Designing a minibinder against a Microbacterium HIT domain-containing protein

Target sequence: MPDQTDERADARQDCPLCAEFESTPHVLARTPHAVAFIPPWSRGVPSVAVVPRVHAQSFEKMGFDEFESTFEAAVEIMPSLRKAFDPEGMNFWWDEGAAAGQVLPHTFIELACRFQDSDYRYRPLDELPLRPDGEREAIHKRVLDEMGRDGV

Starting binder sequence: MSDEEKDKEIDELLKEILEVGKEKYNYSEEEIEFFKQEIEKIKEEASKLSPEEKKEMIAFLRRELNKMKKKNNIYLMYLFVFLAFQLIAMLQR

Predicted starting complex, target first:
């Protein structure tokens, strides 16, 4: 029986972002090089993760098509996210390097809705709680519904 | 297409992208001035590209123009500016 797993599968399989976008039912959009979904972690506000399919630590380590596809997915979702939750502010960020708080060697974009009394403070991914059951699904449904109205 | 013809095409595409964005959205005067300034920088940087790189820039600009015409997303001008500089940076690596 040939050994099919030695090359790079274990490195990719050990990345929770690689695993998440392949299996999550909370997908909002798929572009050629990215997947957008409601993340399992909570920042205390509605948020979206936009994850490049390529496992790369920084956007400088990917091709332009991958860069374009990822940022396009983020921008395509932003109007629907605004309509779904009517936030007073939005964050759009990504992390590269430990100095910026990057904890996984797979860079991605996160979008977050903010409200007047939101606790804005940045926290690294490994310090965040998981979303309660049902909350993730409710956020997913509201954003999907708005995407359908916008023709996204 | 000569190098000079490619430069003219890039300039025309950039102007048309700006005009389509202005027609579709109620950008503030400050936003329009920002886009004008950034488009002039993009034009200047694109003029430094090789002929092969200018072909890629033209293809990108044509895709962006088509996107601007077909989609209703006020963020597209901001994304366009960002992607244009990223493409130039990647072509020059």

The site is a helical stretch of the target with its neighboring loops. It offers nonpolar side chains (F64, F67, F71, V75, M78, P79) beside acidic ones (E68, E72, E76). The 93-residue binder meets it with its third and fourth helices and the loop between them. All structures and outcomes here are computed, and none has been tested experimentally. Each candidate is built on the current lead, initially the starting design, and compared with it.

1. Binder F60, in the third helix, rests against target F64. What does F60->R do? Prediction: The candidate scores below the lead. The arginine still touches F64 and forms salt bridges with target D65 and E68, but these apparently do not make up for the aromatic ring.

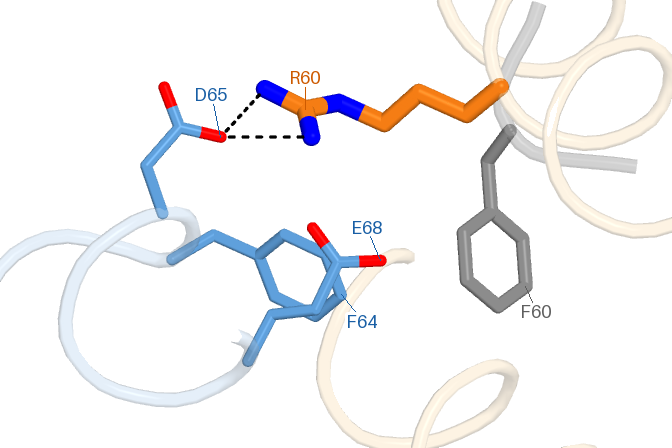
F60->R beside target F64, D65 and E68, with the old side chain gray, the new one orange and target residues blue. Each close-up shows one of several predicted models, with close polar atoms joined by dashes; some don't hold up in repeat predictions, and the text doesn't count them.

2. Binder S50 sits in a loop, with no lasting target contact. Does S50->N matter? Prediction: Predicted binding is essentially unchanged, and serine stays. Asparagine makes no lasting contact either, which probably explains the indifference.

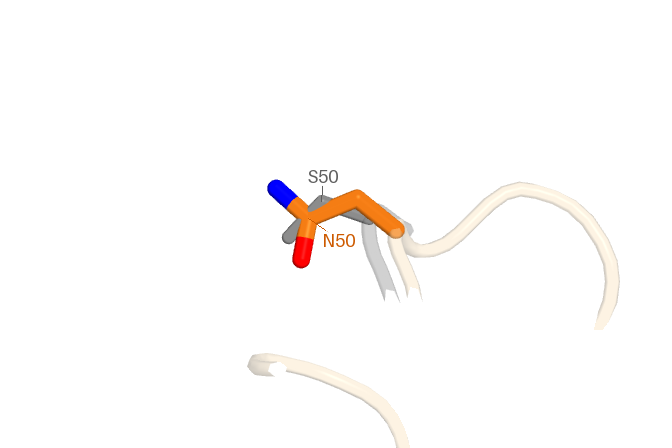
S50->N, with no target residue near enough to draw.

3. Binder L87, in the fourth helix, lies against target F64. How does L87->T fare? Prediction: The modelled interface deteriorates sharply, and the binder can no longer be placed with confidence. Threonine is shorter, more polar and less suited to a helix, so it may leave F64 poorly covered.

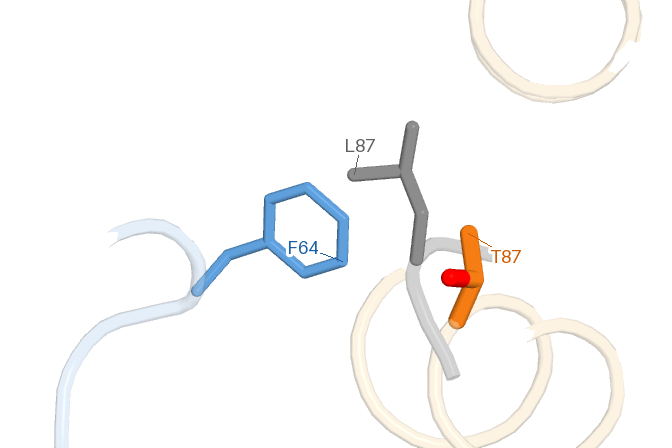
L87->T beside target F64.

4. Binder L83, a turn earlier, nestles among target F64, F67 and E68. What follows from L83->W? Prediction: The candidate comes out far behind, with no reliable binding arrangement. The bulky indole plausibly cannot fit the space that leucine fills.

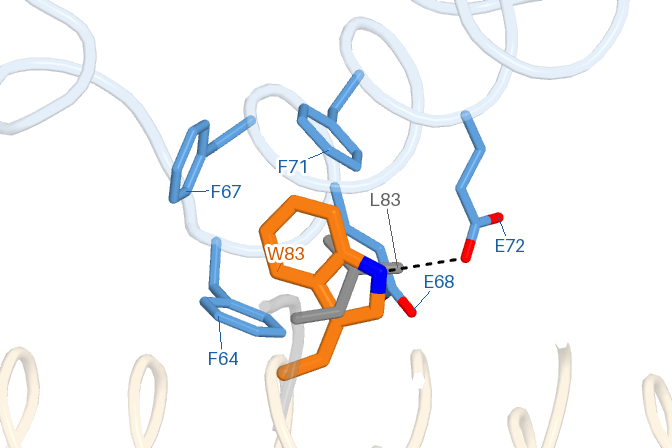
L83->W among target F64, F67, E68, F71 and E72.

5. Binder M90, near the end of the fourth helix, touches target G63, F64 and F67. What happens with M90->L? Prediction: Predicted affinity falls. Leucine keeps only the contact with F64, suggesting that a shorter, branched side chain lacks the reach needed here.

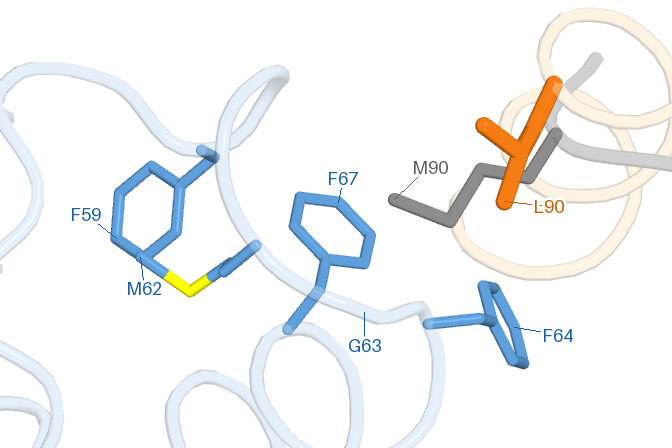
M90->L near target M62, G63, F64 and F67.

6. What if the same methionine, lying against target G63, F64 and F67, undergoes M90->R? Prediction: Predicted binding is improved, and this candidate becomes the current lead. Arginine retains contact with F64 and F67 and hydrogen-bonds to the backbone of target F59 and M62. Its long stem probably stands in for methionine while its tip engages loop carbonyls.

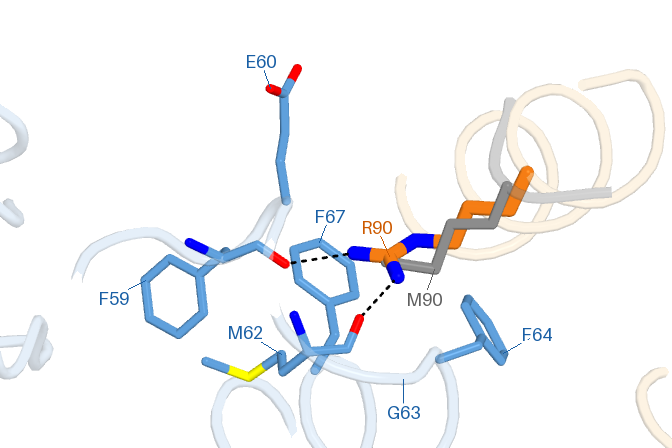
M90->R near target F59, M62, F64 and F67.

7. Binder L83 still sits among target F64, F67 and E68. How does L83->F compare? Prediction: It scores below the lead. The ring touches F67 and E68 and reaches target F71, but loses F64, while binder N73 loses its contact with target P79. As with tryptophan, extra bulk seems to disturb the fit.

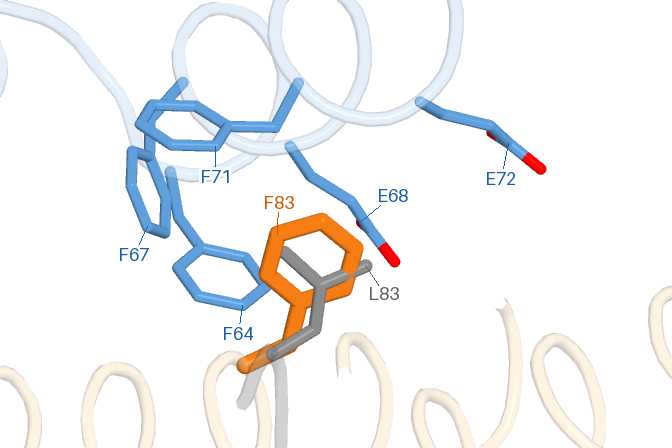
L83->F among target F64, F67, E68 and F71.

8. Binder L79, in the fourth helix, contacts target F71, E72 and V75. What comes of L79->I? Prediction: Predicted binding is reduced. Isoleucine keeps F71 and V75 but no longer meets E72. The two side chains are isomers, so branching closer to the backbone is the likely cost.

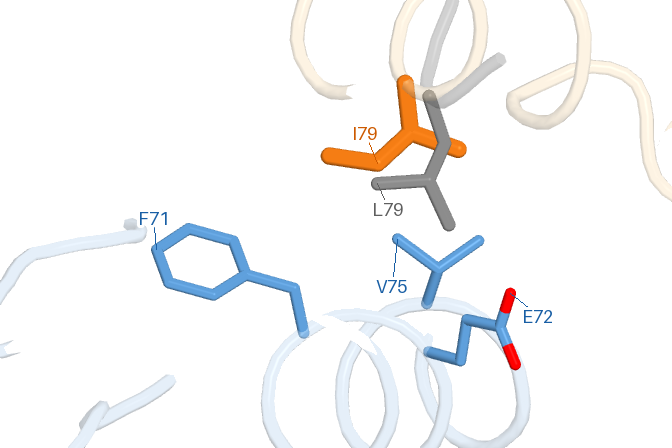
L79->I beside target F71, E72 and V75.

9. Binder E64, in the third helix, lies close to target E68 and E72, which share its negative charge. What does E64->Q bring? Prediction: The modelled interface improves, and the mutation joins M90->R in the lead. Glutamine hydrogen-bonds to both glutamates, presumably turning repulsion into attraction with little change in size.

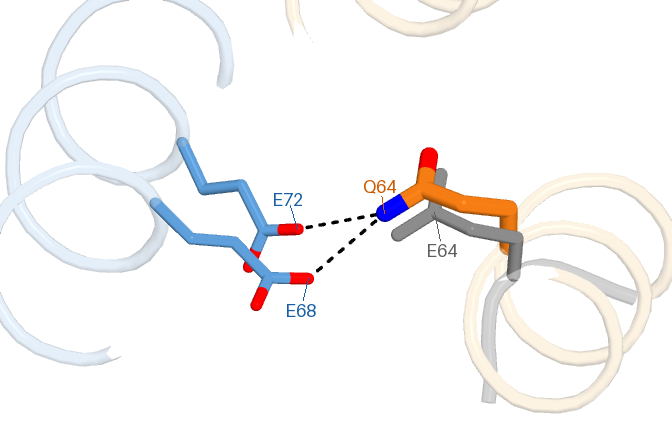
E64->Q facing target E68 and E72.

10. Binder R90 bonds to the backbone of target F59 and M62 and leans on F64 and F67. What is the effect of R90->K? Prediction: Predicted affinity falls. Lysine holds on to M62 and F64 but loses F59 and F67. Positive charge alone seems insufficient, since arginine's broad guanidinium group can bridge backbone sites more readily.

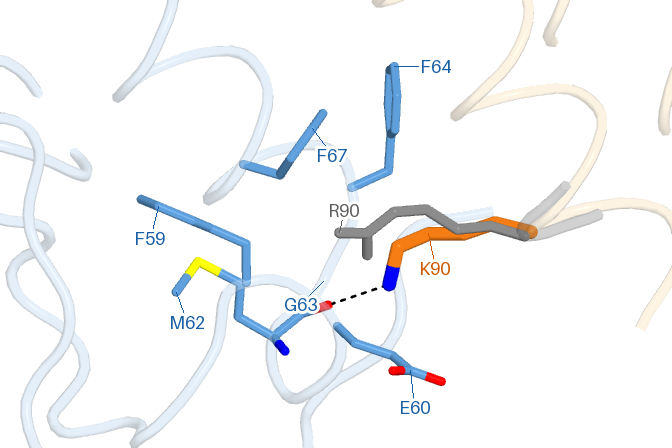
R90->K near target F59, M62, F64 and F67.

11. In the current lead, binder L83 touches target F67 and E68. How does L83->P turn out? Prediction: It scores far below the lead, and no dependable placement emerges. Proline lacks the backbone NH that a helix uses, so it probably distorts the fourth helix as well as removing leucine's packing.

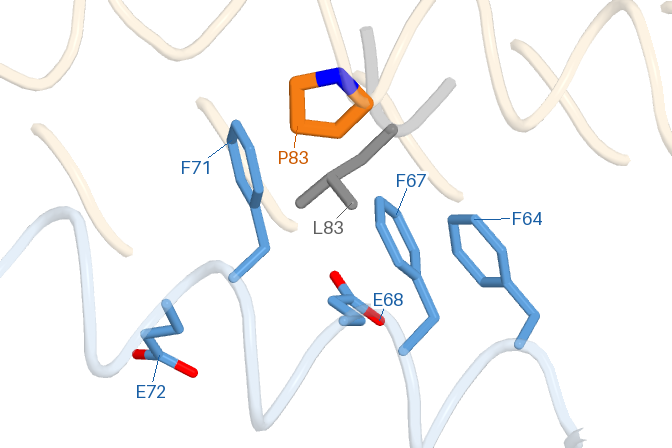
L83->P among target F64, F67, E68 and F71.

12. Binder R63, in the third helix, forms a salt bridge with target E68. What happens after R63->D? Prediction: The candidate comes out behind. Aspartate puts negative charge near target E68 and E72, and binder Q64 loses its hydrogen bond to E72. Binder K67 picks up a salt bridge to E68, apparently too little to offset the repulsion.

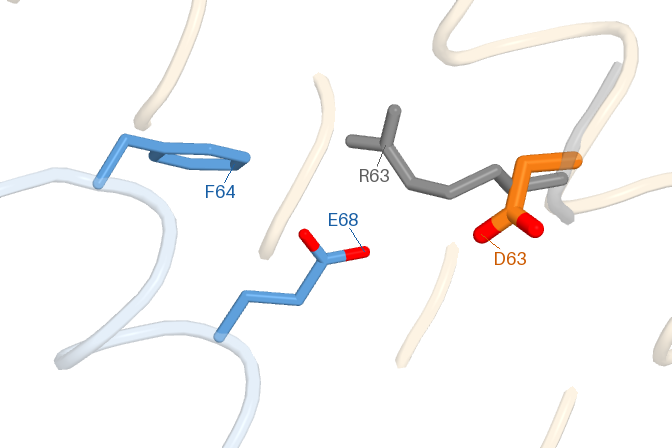
R63->D near target F64 and E68.

13. Binder F82, in the fourth helix, packs against target F67 and F71. Where does F82->N lead? Prediction: Predicted binding is greatly reduced. The small, polar asparagine makes no stable target contact, which suggests that the aromatic cluster is a main anchor.

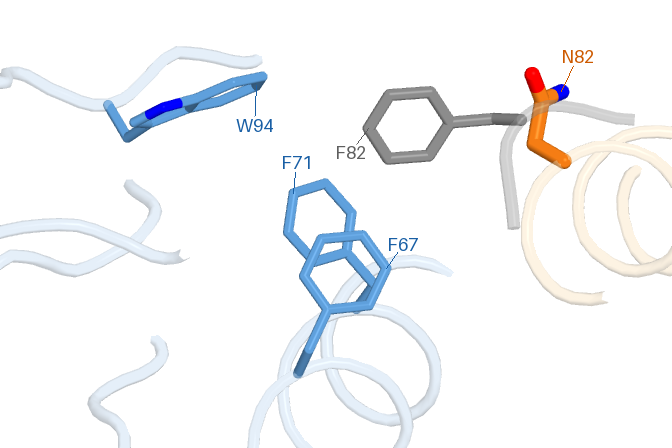
F82->N near target F67, F71 and W94.

14. Binder Q86, a turn further along, touches target F67. What does Q86->Y change? Prediction: The modelled interface deteriorates. Tyrosine contacts both F64 and F67, but binder R90 loses its bond to the target F59 backbone and its contact with F67. The ring may crowd out its neighbor, so added packing at one position can cost more at another.

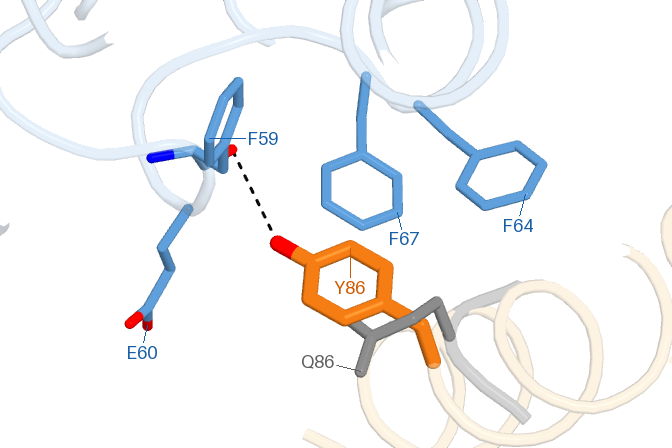
Q86->Y near target F59, E60, F64 and F67.

15. Binder Y25 and N26 lie in a loop and make no lasting target contact. What results from Y25->E/N26->L? Prediction: The candidate comes out ahead and becomes the lead. Neither new residue settles against the target, although binder Y75 gains contacts with target V75 and P79. The contacts do not explain how this arises, and neither mutation can be credited alone.

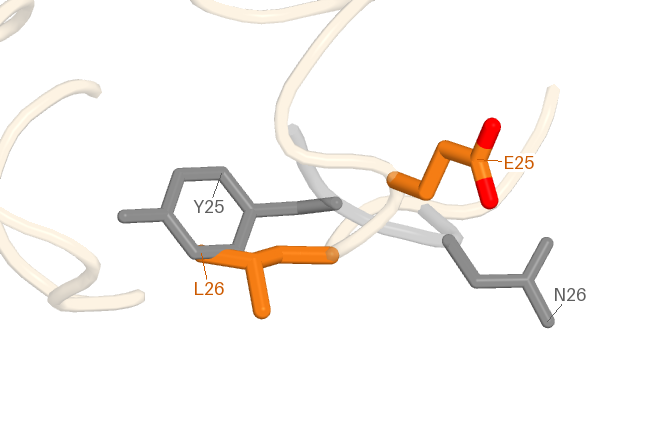
Y25->E/N26->L, with no target residue close enough to show.

16. Binder K36, in the second helix, has no persistent contact with the target. Does K36->E make a difference? Prediction: The candidate scores about level with the lead, so lysine stays. Glutamate also remains out of contact, and the charge reversal is probably too remote to matter.

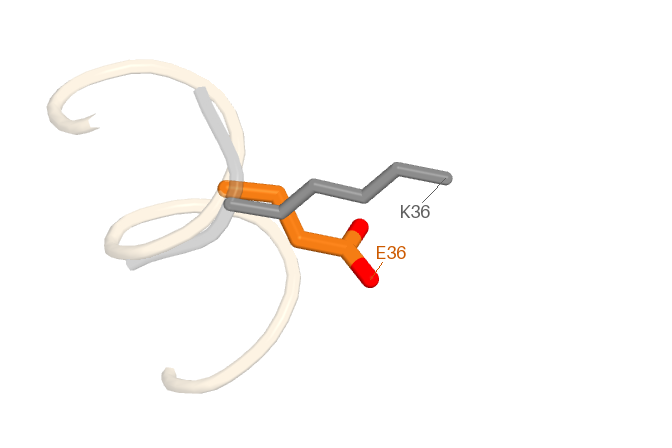
K36->E, with no target residue within drawing range.

The best design carries Y25->E/N26->L/E64->Q/M90->R. It scores far above the starting design, and its interface is predicted with confidence.

Final binder sequence: MSDEEKDKEIDELLKEILEVGKEKELYSEEEIEFFKQEIEKIKEEASKLSPEEKKEMIAFLRRQLNKMKKKNNIYLMYLFVFLAFQLIARLQR

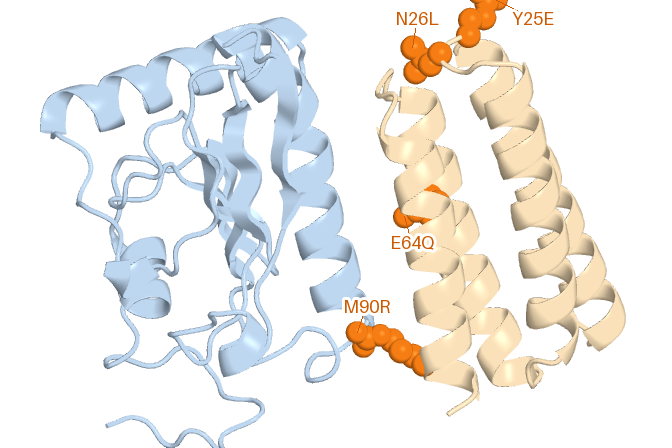
The final complex, with the target pale blue, the binder pale orange and side chains that differ from the start as orange spheres.

What does this target want from a binder? The predictions favor a closely fitted nonpolar face over target F64, F67, F71 and V75: leucine at binder positions 79, 83 and 87, and phenylalanine at 60 and 82. Small polar replacements at 82 or 87 are very costly, as are tryptophan and proline at 83. Even isoleucine at 79 or phenylalanine at 83 loses ground. Binder N73 and Y75 extend the modelled interface toward target V75, M78 and P79, though neither was varied.

Opposite target E68, E72 and E76, the predictions favor positive or neutral hydrogen-bonding side chains, as in binder R63, Q64 and the unvaried K67, and disfavor acids at 63 and 64. At binder position 90, arginine does best of the residues tried, probably because it both packs against the phenylalanines and reaches the backbone of target F59 and M62. Glutamine at binder position 86 appears to leave it the room that tyrosine takes away.